Reading a binder against a DUF1871 domain-containing protein, one replacement at a time

The target is a DUF1871 domain-containing protein from Bacillales, and the binder is a small protein of 90 residues.

Target sequence: MRKELQTNLQFVDVLNEWDPFHLKNGDYDTEIADTIQAVHELNDPSKLAKRIQAIYEFSFEKIIPMNSCLKVAEELLMIKENESCSL

Starting binder sequence: HDEEEEKERIRKLLIKPERARKQGNLLQLLIIIQIILQRIPKSDDRKEFKKKLDELADEVEDVEKNKGDESKIDYVFSKLEELLEKYLEN

Co-folded model of the target and the binder:
């Protein structure tokens, strides 16, 4: 019952540490919420990376380099797939 | 102070719960609660608020899985707004 809650907390941790515009204490909370919903919807790293880039571009009018979006997308999907792997 | 910055960021998140409420998006509501839980400082004076938020997240998950009706959905959104209002005032 709490598996999705624990997975979402791990996503929040990753995205809070990811400061793509180097704002120090930057307010990314709404982008983080949209990104986590996208992680639950997408399994392809490239599609997720493009969604992340669009989410942040909408709010900040800046484009995060795709290699950075792909790196964080792969990290998020790894967490999601590890949660599926029962131990 | 850092406390006022934290409260301002939480206040911006209040816009997201209202949009999620209108869309009936309980997953987004759950995500917003979890972001707030991560932003609240680890301190003894915040422990009760964090506990109530964590219990609300469990309620939201239960409503989602049981396909709660409109009144149950409205209840969990109202509870979040109540908890946040008290936190922002204190």
């Amino acid at each position: 019952m709490r598996k999705e809650l624990q997975t979402n907390l791990q996503f929040v941790d990753v995205l809070n540490e990811w400061d793509p515009f180097h704002l120090k204490n930057g307010d990314y909370d709404t982008e983080i919420a949209d990104t986590i919903q996208a992680v639950h919807e997408l399994n392809d790293p490239s599609k997720l990376a493009k969604r992340i880039q669009a989410i942040y571009e909408f709010s900040f009018e800046k484009i995060i380099p795709m290699n950075s979006c792909l790196k964080v997308a792969e990290e998020l999907l790894m967490i999601k797939e590890n949660e599926s792997c029962s131990l | 102070h850092d406390e006022e910055e934290e409260k301002e960021r939480i206040r911006k998140l209040l816009i997201k719960p209202e949009r999620a409420r209108k869309q009936g998006n309980l997953l987004q509501l759950l995500i917003i609660i979890q972001i707030i839980l991560q932003r609240i400082p680890k301190s003894d004076d915040r422990k009760e608020f964090k506990k109530k938020l964590d219990e609300l997240a469990d309620e939201v998950e239960d409503v989602e899985k049981n396909k709660g009706d409109e009144s149950k959905i409205d209840y969990v959104f109202s509870k979040l707004e109540e908890l946040l209002e008290k936190y922002l005032e204190n």

Every structure here is a computed model, and every effect on binding is a computational prediction, not a measurement.

The first design is Glu64→Tyr. Glu64 sits in the binder's third helix and has no steady contact with the target in the starting model. Is the Glu64→Tyr variant predicted to strengthen or weaken binding to the target?

Result: Predicted to strengthen it, by a plain margin, so Tyr64 is carried forward into the parent. Tyr64 makes no steady contact of its own. What changes is at the far end of the chain, where the binder's His1 now packs on target Asn25 and hydrogen-bonds to it. The contacts don't show how a replacement at position 64 would bring that about, so the cause stays open.

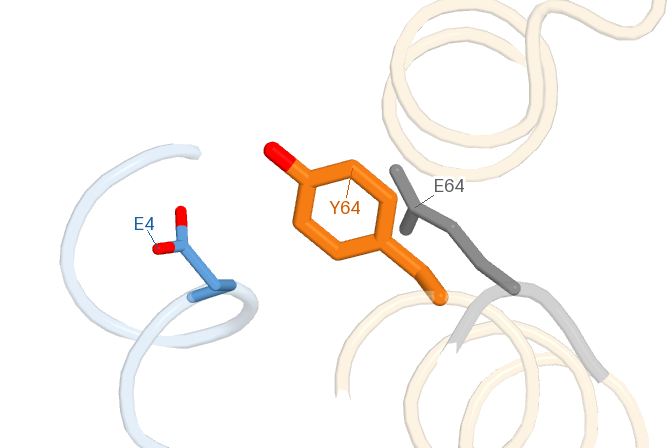
Close-up of Glu64→Tyr near target Glu4, with the old side chain in gray, the new one in orange and the target's residue in blue. These views use one predicted model apiece and draw its polar contacts as dashes; a bond that most other predictions lack is treated as absent in the text.

The next design is Ile31→Arg/Ala57→Phe/Glu61→His. In the parent, Ile31 on the binder's second helix packs on target Ala33, Ile36 and Gln37. Ala57, on the third helix, has no steady contact, while Glu61 on the same helix packs on target Arg2. Summarise the predicted binding consequence of the Ile31→Arg/Ala57→Phe/Glu61→His variant for the target.

Result: Strongly reduced binding is predicted, and the parent stays as it was. The model no longer places the binder on the target with confidence, so there are no new contacts to read. One likely contributor is Arg31, which puts a charge where a greasy side chain had been resting against Ala33 and Ile36. With three replacements made together, though, the blame can't be divided.

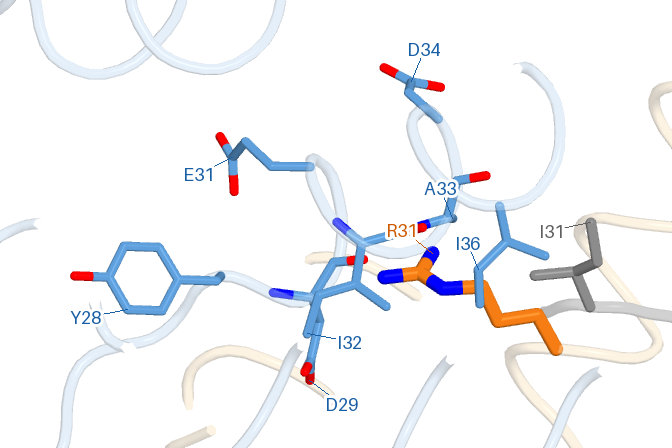
Close-up of Ile31→Arg, the variant laid onto the earlier design's pose, with target Ala33, Asp34 and Ile36 among the residues drawn.

Now take Ile35→Tyr/Arg39→His/Asp58→Glu. Ile35, one helical turn after Ile31, packs on target Asp29, Ile32 and Ala33. Arg39 forms a salt bridge with target Asp29 and a hydrogen bond with target Asn16. Asp58 on the third helix forms a salt bridge with target Arg2. Would you keep the Ile35→Tyr/Arg39→His/Asp58→Glu variant or drop it?

Result: Drop it; predicted binding suffers badly. Again the model gives no trustworthy placement. Tyr35 is bulkier than the isoleucine it replaces, and His39 is a weaker positive partner for Asp29 than arginine, so either could plausibly do harm. Asp58→Glu keeps its negative charge and looks the mildest of the three, but this design can't separate them.

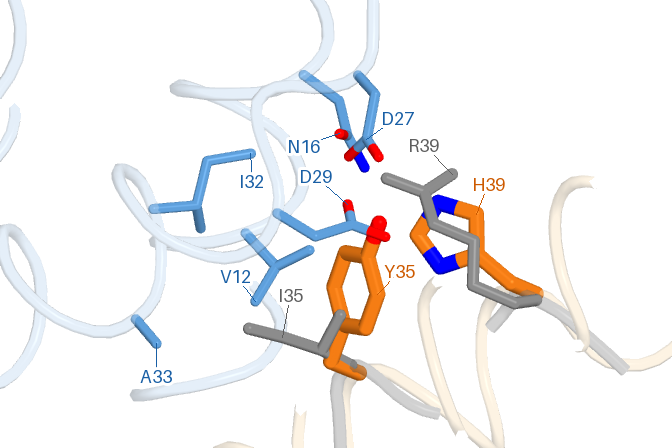
Close-up of Ile35→Tyr and Arg39→His, the variant laid onto the earlier design's pose, with target Asn16, Asp29, Ile32 and Ala33 among the residues drawn.

The following design is Lys12→Arg/Asp58→Trp/Glu61→Ile. In the parent, Lys12 on the first helix forms a salt bridge with target Asp27, Asp58 forms one with target Arg2, and Glu61 packs on Arg2. Is the Lys12→Arg/Asp58→Trp/Glu61→Ile variant predicted to strengthen or weaken binding to the target?

Result: Neither; predicted binding stays about the same, and the parent is kept. Arg12 holds the salt bridge to Asp27 and also packs on it. Trp58 packs on target Met1, Arg2 and Leu5, and Ile61 on Met1 and Leu5. Against these gains, the Asp58 salt bridge is gone, and so are both of His1's contacts with Asn25. The new greasy contacts may simply offset the lost polar ones.

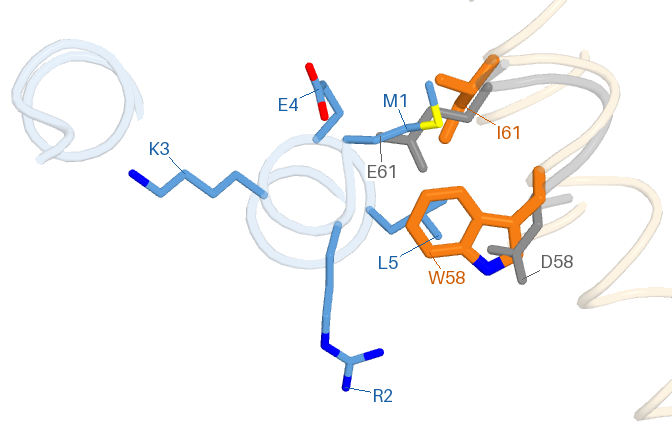
Close-up of Asp58→Trp and Glu61→Ile, with target Met1, Arg2 and Leu5 among the residues drawn.

The next design changes position 61 alone: Glu61→Val. In the parent, Glu61 packs on target Arg2, and in the starting model it also lay close to target Glu4, which has the same charge. Summarise the predicted binding consequence of the Glu61→Val variant for the target.

Result: Enhanced binding is predicted, a plain improvement, and Val61 joins the parent. Val61 packs on target Arg2, Glu4 and Leu5. Nearby, Ala57 now packs on Leu5, Asp62 forms a salt bridge with Arg2, and the backbone of Asp58 hydrogen-bonds to Arg2. His1 loses its hydrogen bond to Asn25, and Gln28 its packing on Gln37. The likely reason is that a small greasy side chain suits Leu5 better than an acid does, and no longer sets a negative charge near Glu4.

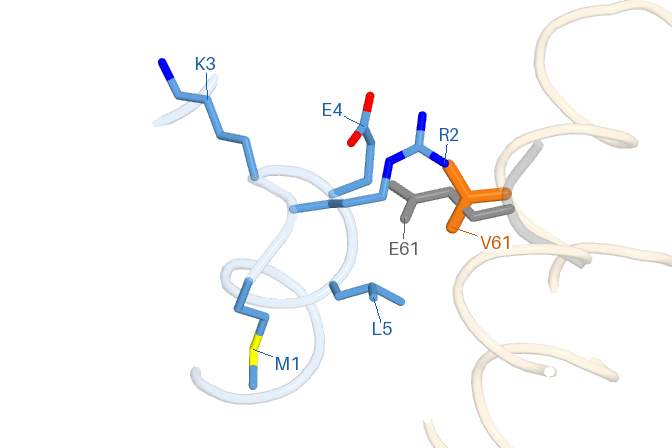
Close-up of Glu61→Val, with target Arg2, Glu4 and Leu5 among the residues drawn.

Attention moves to the first helix with Leu13→Lys. In the parent, Leu13 packs on target Asp29 and Thr30. Would you keep the Leu13→Lys variant or drop it?

Result: Keep it; predicted binding improves plainly, and Lys13 enters the parent. Lys13 forms a salt bridge with target Asp27. Around it, Ile15 comes to pack on Asp29, Arg19 pairs with Asp34, and Gln28 packs on Ala33. In exchange, Arg9 stops packing on Asp27, and Lys16 gives up both its packing on Thr30 and its salt bridge with Asp34. A positive charge can plausibly work beside so many acids, though with this many contacts trading places, the gain may not belong to Lys13 alone.

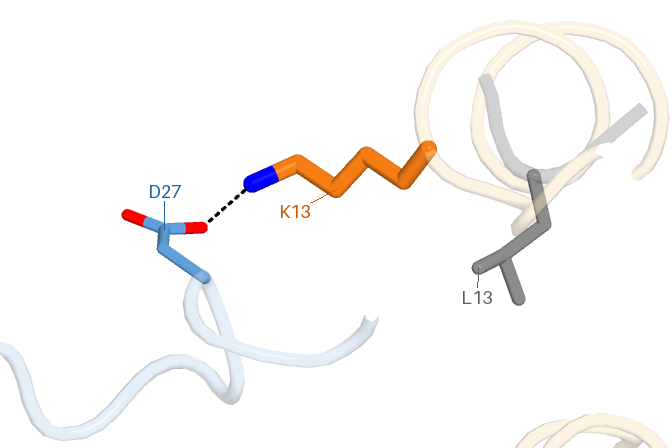
Close-up of Leu13→Lys near target Asp27, the old binder laid onto the new pose.

One turn further along the same helix comes Lys16→His. In the current parent, Lys16 has no steady contact with the target. Is the Lys16→His variant predicted to strengthen or weaken binding to the target?

Result: Predicted to weaken it, plainly, so lysine stays. His16 does pack on target Thr30, so the contact list alone doesn't explain the loss. One possible reason is charge: histidine is mostly neutral at ordinary pH, and this stretch of the target is rich in acids.

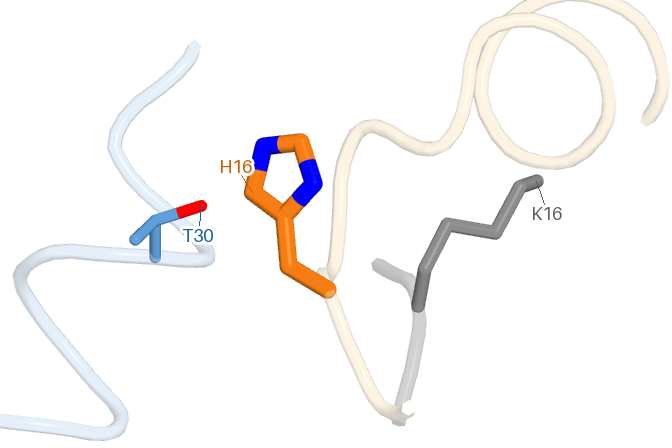
Close-up of Lys16→His near target Thr30.

The next design is the smallest change in shape so far, Leu30→Ile. Leu30 on the second helix packs on target Leu5. Summarise the predicted binding consequence of the Leu30→Ile variant for the target.

Result: Strongly reduced binding is predicted, and the parent is unchanged. The model loses its confident placement of the binder. The two side chains are equally greasy and equal in size, so only their branching differs. Shape may therefore matter here, but the contacts don't explain so large an effect.

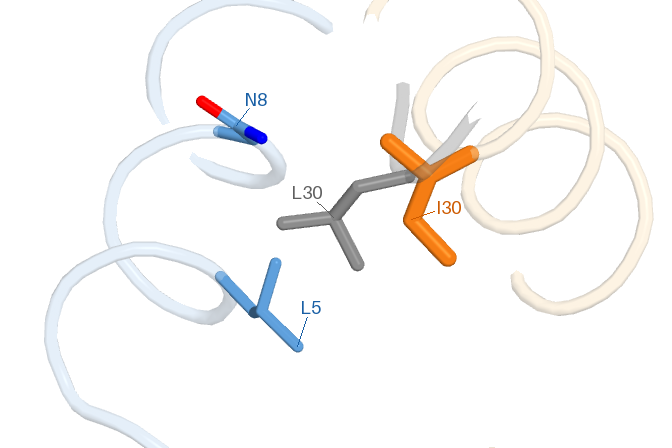
Close-up of Leu30→Ile, with target Leu5 and Asn8 drawn.

Also on the second helix is Gln28→Leu. Gln28 packs on target Ala33 and hydrogen-bonds to target Asp34. Would you keep the Gln28→Leu variant or drop it?

Result: Drop it; predicted binding suffers badly. Leu28 still packs on Ala33, but the hydrogen bond to Asp34 is gone. Leucine's side chain can't form one, so the acid probably loses a polar partner and gains nothing in return.

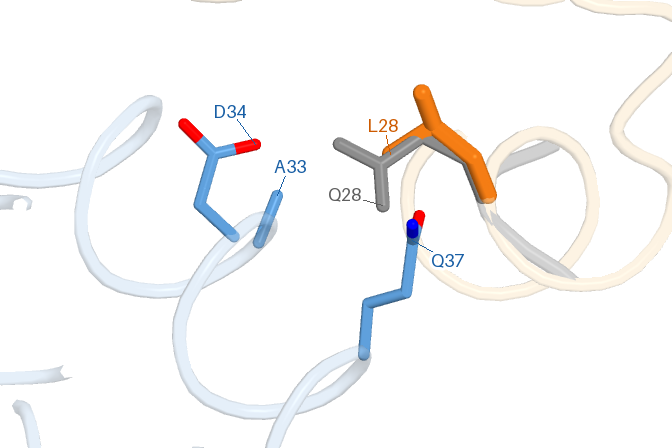
Close-up of Gln28→Leu, with target Ala33, Asp34 and Gln37 drawn.

On the third helix, consider Lys65→Ala. Lys65 forms a salt bridge with target Glu4, although it also lies close to target Arg2, which carries the same charge. Is the Lys65→Ala variant predicted to strengthen or weaken binding to the target?

Result: Predicted to weaken it, by a large margin, and Lys65 stays in the parent. No reliable placement remains to inspect. Alanine has no charge to offer Glu4, and losing that salt bridge probably costs more than is gained by easing the crowding with Arg2.

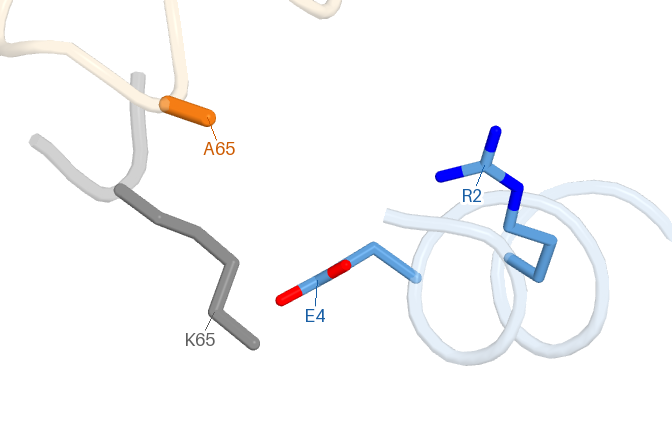
Close-up of Lys65→Ala, with target Arg2 and Glu4 drawn.

The next design is Lys13→Leu/Pro17→Ala/Ala57→Leu, which puts leucine back at position 13. In the parent, Lys13 forms a salt bridge with target Asp27, Pro17 on the first helix has no steady contact, and Ala57 packs on target Leu5. Summarise the predicted binding consequence of the Lys13→Leu/Pro17→Ala/Ala57→Leu variant for the target.

Result: Strongly enhanced binding is predicted, and all three replacements are carried forward. Leu13 packs on Asp29, Leu57 packs on Leu5, and Ala17 still touches nothing steadily. Arg9 packs on Asp27 again, Lys12 regains its salt bridge with Asp27, and Lys16 returns to Thr30. The contacts of Ile15 with Asp29, Arg19 with Asp34 and Leu30 with Leu5 drop away. A larger greasy side chain at 57 plausibly suits Leu5, and alanine fits a helix more easily than proline, but the credit belongs to the set.

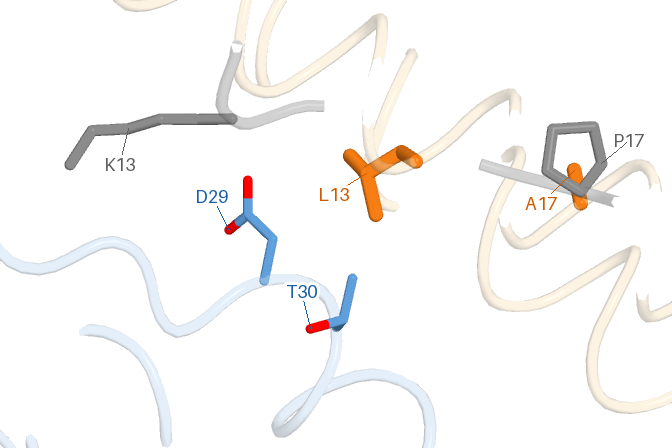
Close-up of Lys13→Leu and Pro17→Ala near target Asp29 and Thr30, the old binder laid onto the new pose.

Position 31 returns, this time by itself, as Ile31→Thr. Ile31 packs on target Ala33, Ile36 and Gln37. Would you keep the Ile31→Thr variant or drop it?

Result: Drop it; predicted binding suffers plainly. Thr31 gains a hydrogen bond to target Asn8 but packs only on Ile36. Its neighbours loosen too: Gln28 no longer packs on Ala33, Gln34 on Asn8, or Gln38 on Leu9. Threonine is smaller and more polar than isoleucine, so it probably covers this greasy patch less well.

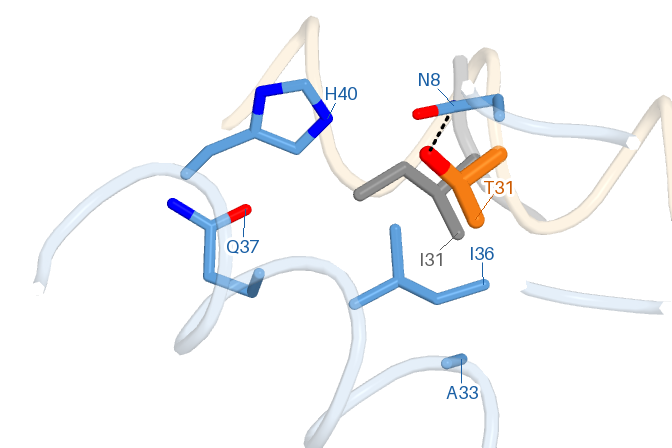
Close-up of Ile31→Thr, with target Asn8, Ala33, Ile36 and Gln37 among the residues drawn.

Away from the interface, in the fourth helix, is Leu84→His. Leu84 has no steady contact with the target. Is the Leu84→His variant predicted to strengthen or weaken binding to the target?

Result: Predicted to weaken it, plainly, and the leucine stays. His84 doesn't touch the target either. Tyr64 loses its packing on target Leu87, while Lys16 gains packing on Ala33 and Leu30 on Leu5. This mixed exchange doesn't explain the result. The leucine may instead help hold the binder's own fold together.

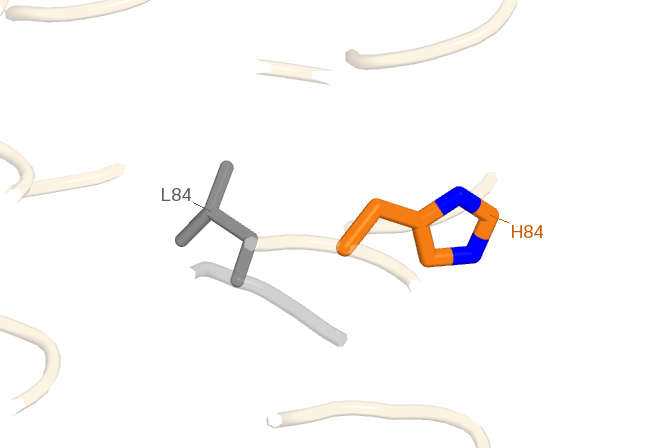
Close-up of Leu84→His, where no target residue is close enough to be drawn.

The next design is Lys16→Met/Arg39→Gly/Asp58→Arg. In the current parent, Lys16 packs on target Thr30 and forms a salt bridge with target Asp34, Arg39 forms a salt bridge with target Asp29, and Asp58 makes only light contact with target Arg2 and Leu5. Summarise the predicted binding consequence of the Lys16→Met/Arg39→Gly/Asp58→Arg variant for the target.

Result: Strongly reduced binding is predicted, and the parent is kept. Met16 packs on Thr30, Ala33 and Asp34, but Gly39 and Arg58 have no steady contact, and Tyr64 loses Leu87. Two positive charges that faced acids are gone, and a new one has arrived near Arg2. That is a plausible reason for the loss, though the three shares can't be told apart.

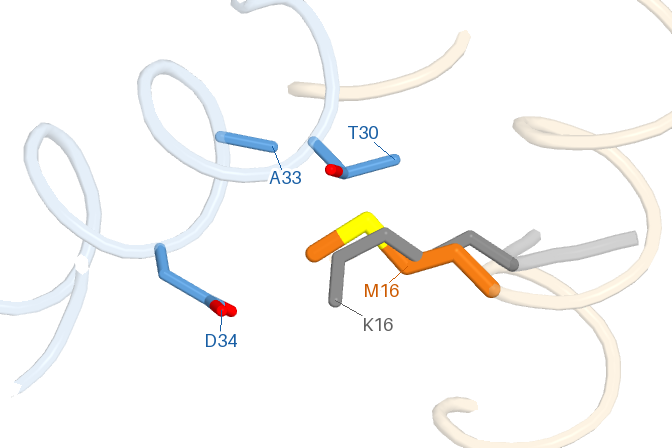
Close-up of Lys16→Met, with target Thr30, Ala33 and Asp34 drawn.

Back in the fourth helix, the replacement is Lys86→Arg. Lys86 has no steady contact with the target. Would you keep the Lys86→Arg variant or drop it?

Result: Either way; predicted binding doesn't shift, and the parent keeps its lysine. Arg86 also stays clear of the target. The positive charge is preserved at a position that takes no direct part in the interface, so little change is expected.

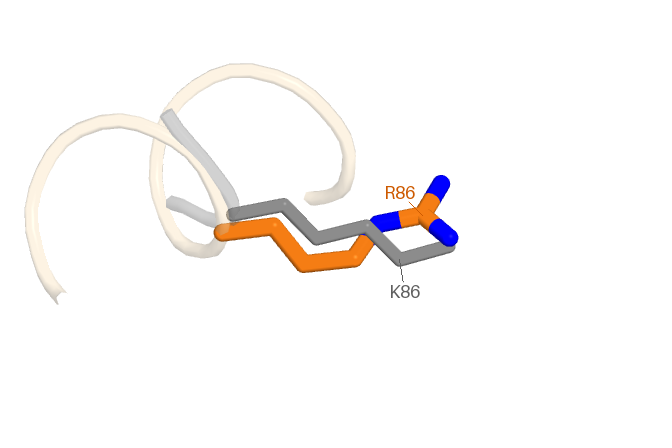
Close-up of Lys86→Arg, where no target residue is close enough to be drawn.

Asp58→Glu, seen earlier in company, now stands alone. Asp58 makes light contact with target Arg2 and Leu5. Is the Asp58→Glu variant predicted to strengthen or weaken binding to the target?

Result: Neither; predicted binding stays about the same, and aspartate remains. Glu58 forms a salt bridge with Arg2, while Ile35 loses its packing on target Ile32. The two acids carry the same charge, and the gain and the loss may roughly cancel.

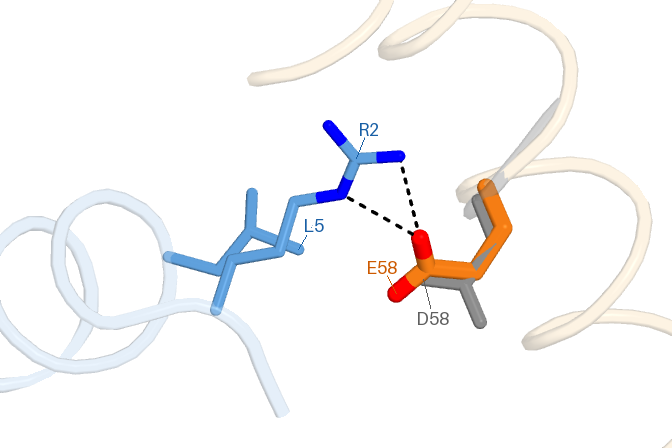
Close-up of Asp58→Glu, with target Arg2 and Leu5 drawn.

The best design overall is therefore the parent that came out of Lys13→Leu/Pro17→Ala/Ala57→Leu. It differs from the starting binder by Pro17→Ala, Ala57→Leu, Glu61→Val and Glu64→Tyr, and it is predicted to bind far better than that start.

Final binder sequence: HDEEEEKERIRKLLIKAERARKQGNLLQLLIIIQIILQRIPKSDDRKEFKKKLDELLDEVVDVYKNKGDESKIDYVFSKLEELLEKYLEN

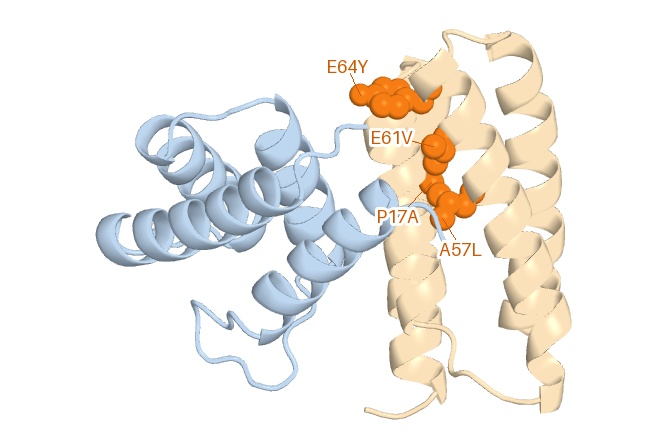
The whole final complex, with the target in pale blue, the binder in pale orange, and the side chains that differ from the start shown as orange spheres.

What does this target want from a binder? The predictions favor a second helix with greasy side chains at its centre. Ile31 covers target Ala33 and Ile36, and both threonine and, in a mixed design, arginine do worse there. Ile35 sits beside Ile32 and Ala33, and tyrosine appears only in a design that fails as a group. Leu30 is sensitive even to isoleucine. Gln28 should stay polar, since it answers Asp34.

Around that centre, the target's acids call for positive charge. Lys16 faces Asp34 and is better than histidine. Arg39 faces Asp29, and both designs that remove it do badly, though never on its own. Lys12 pairs with Asp27, and arginine in its place is tolerated within a mixed design. Lys65 pairs with Glu4, and alanine there is costly. Position 13 is more flexible, since lysine and leucine each appear in an improved design.

At the third helix, target Leu5 favors greasy neighbours: valine at 61, and probably leucine at 57, although that one arrived with other changes. Next to them, an acid at 58 suits Arg2, with aspartate and glutamate about equal. What the predictions advise against is putting charge into the greasy centre, stripping positive charge from beside the acids, and assuming that a residue which never touches the target, such as Leu84, is free to change.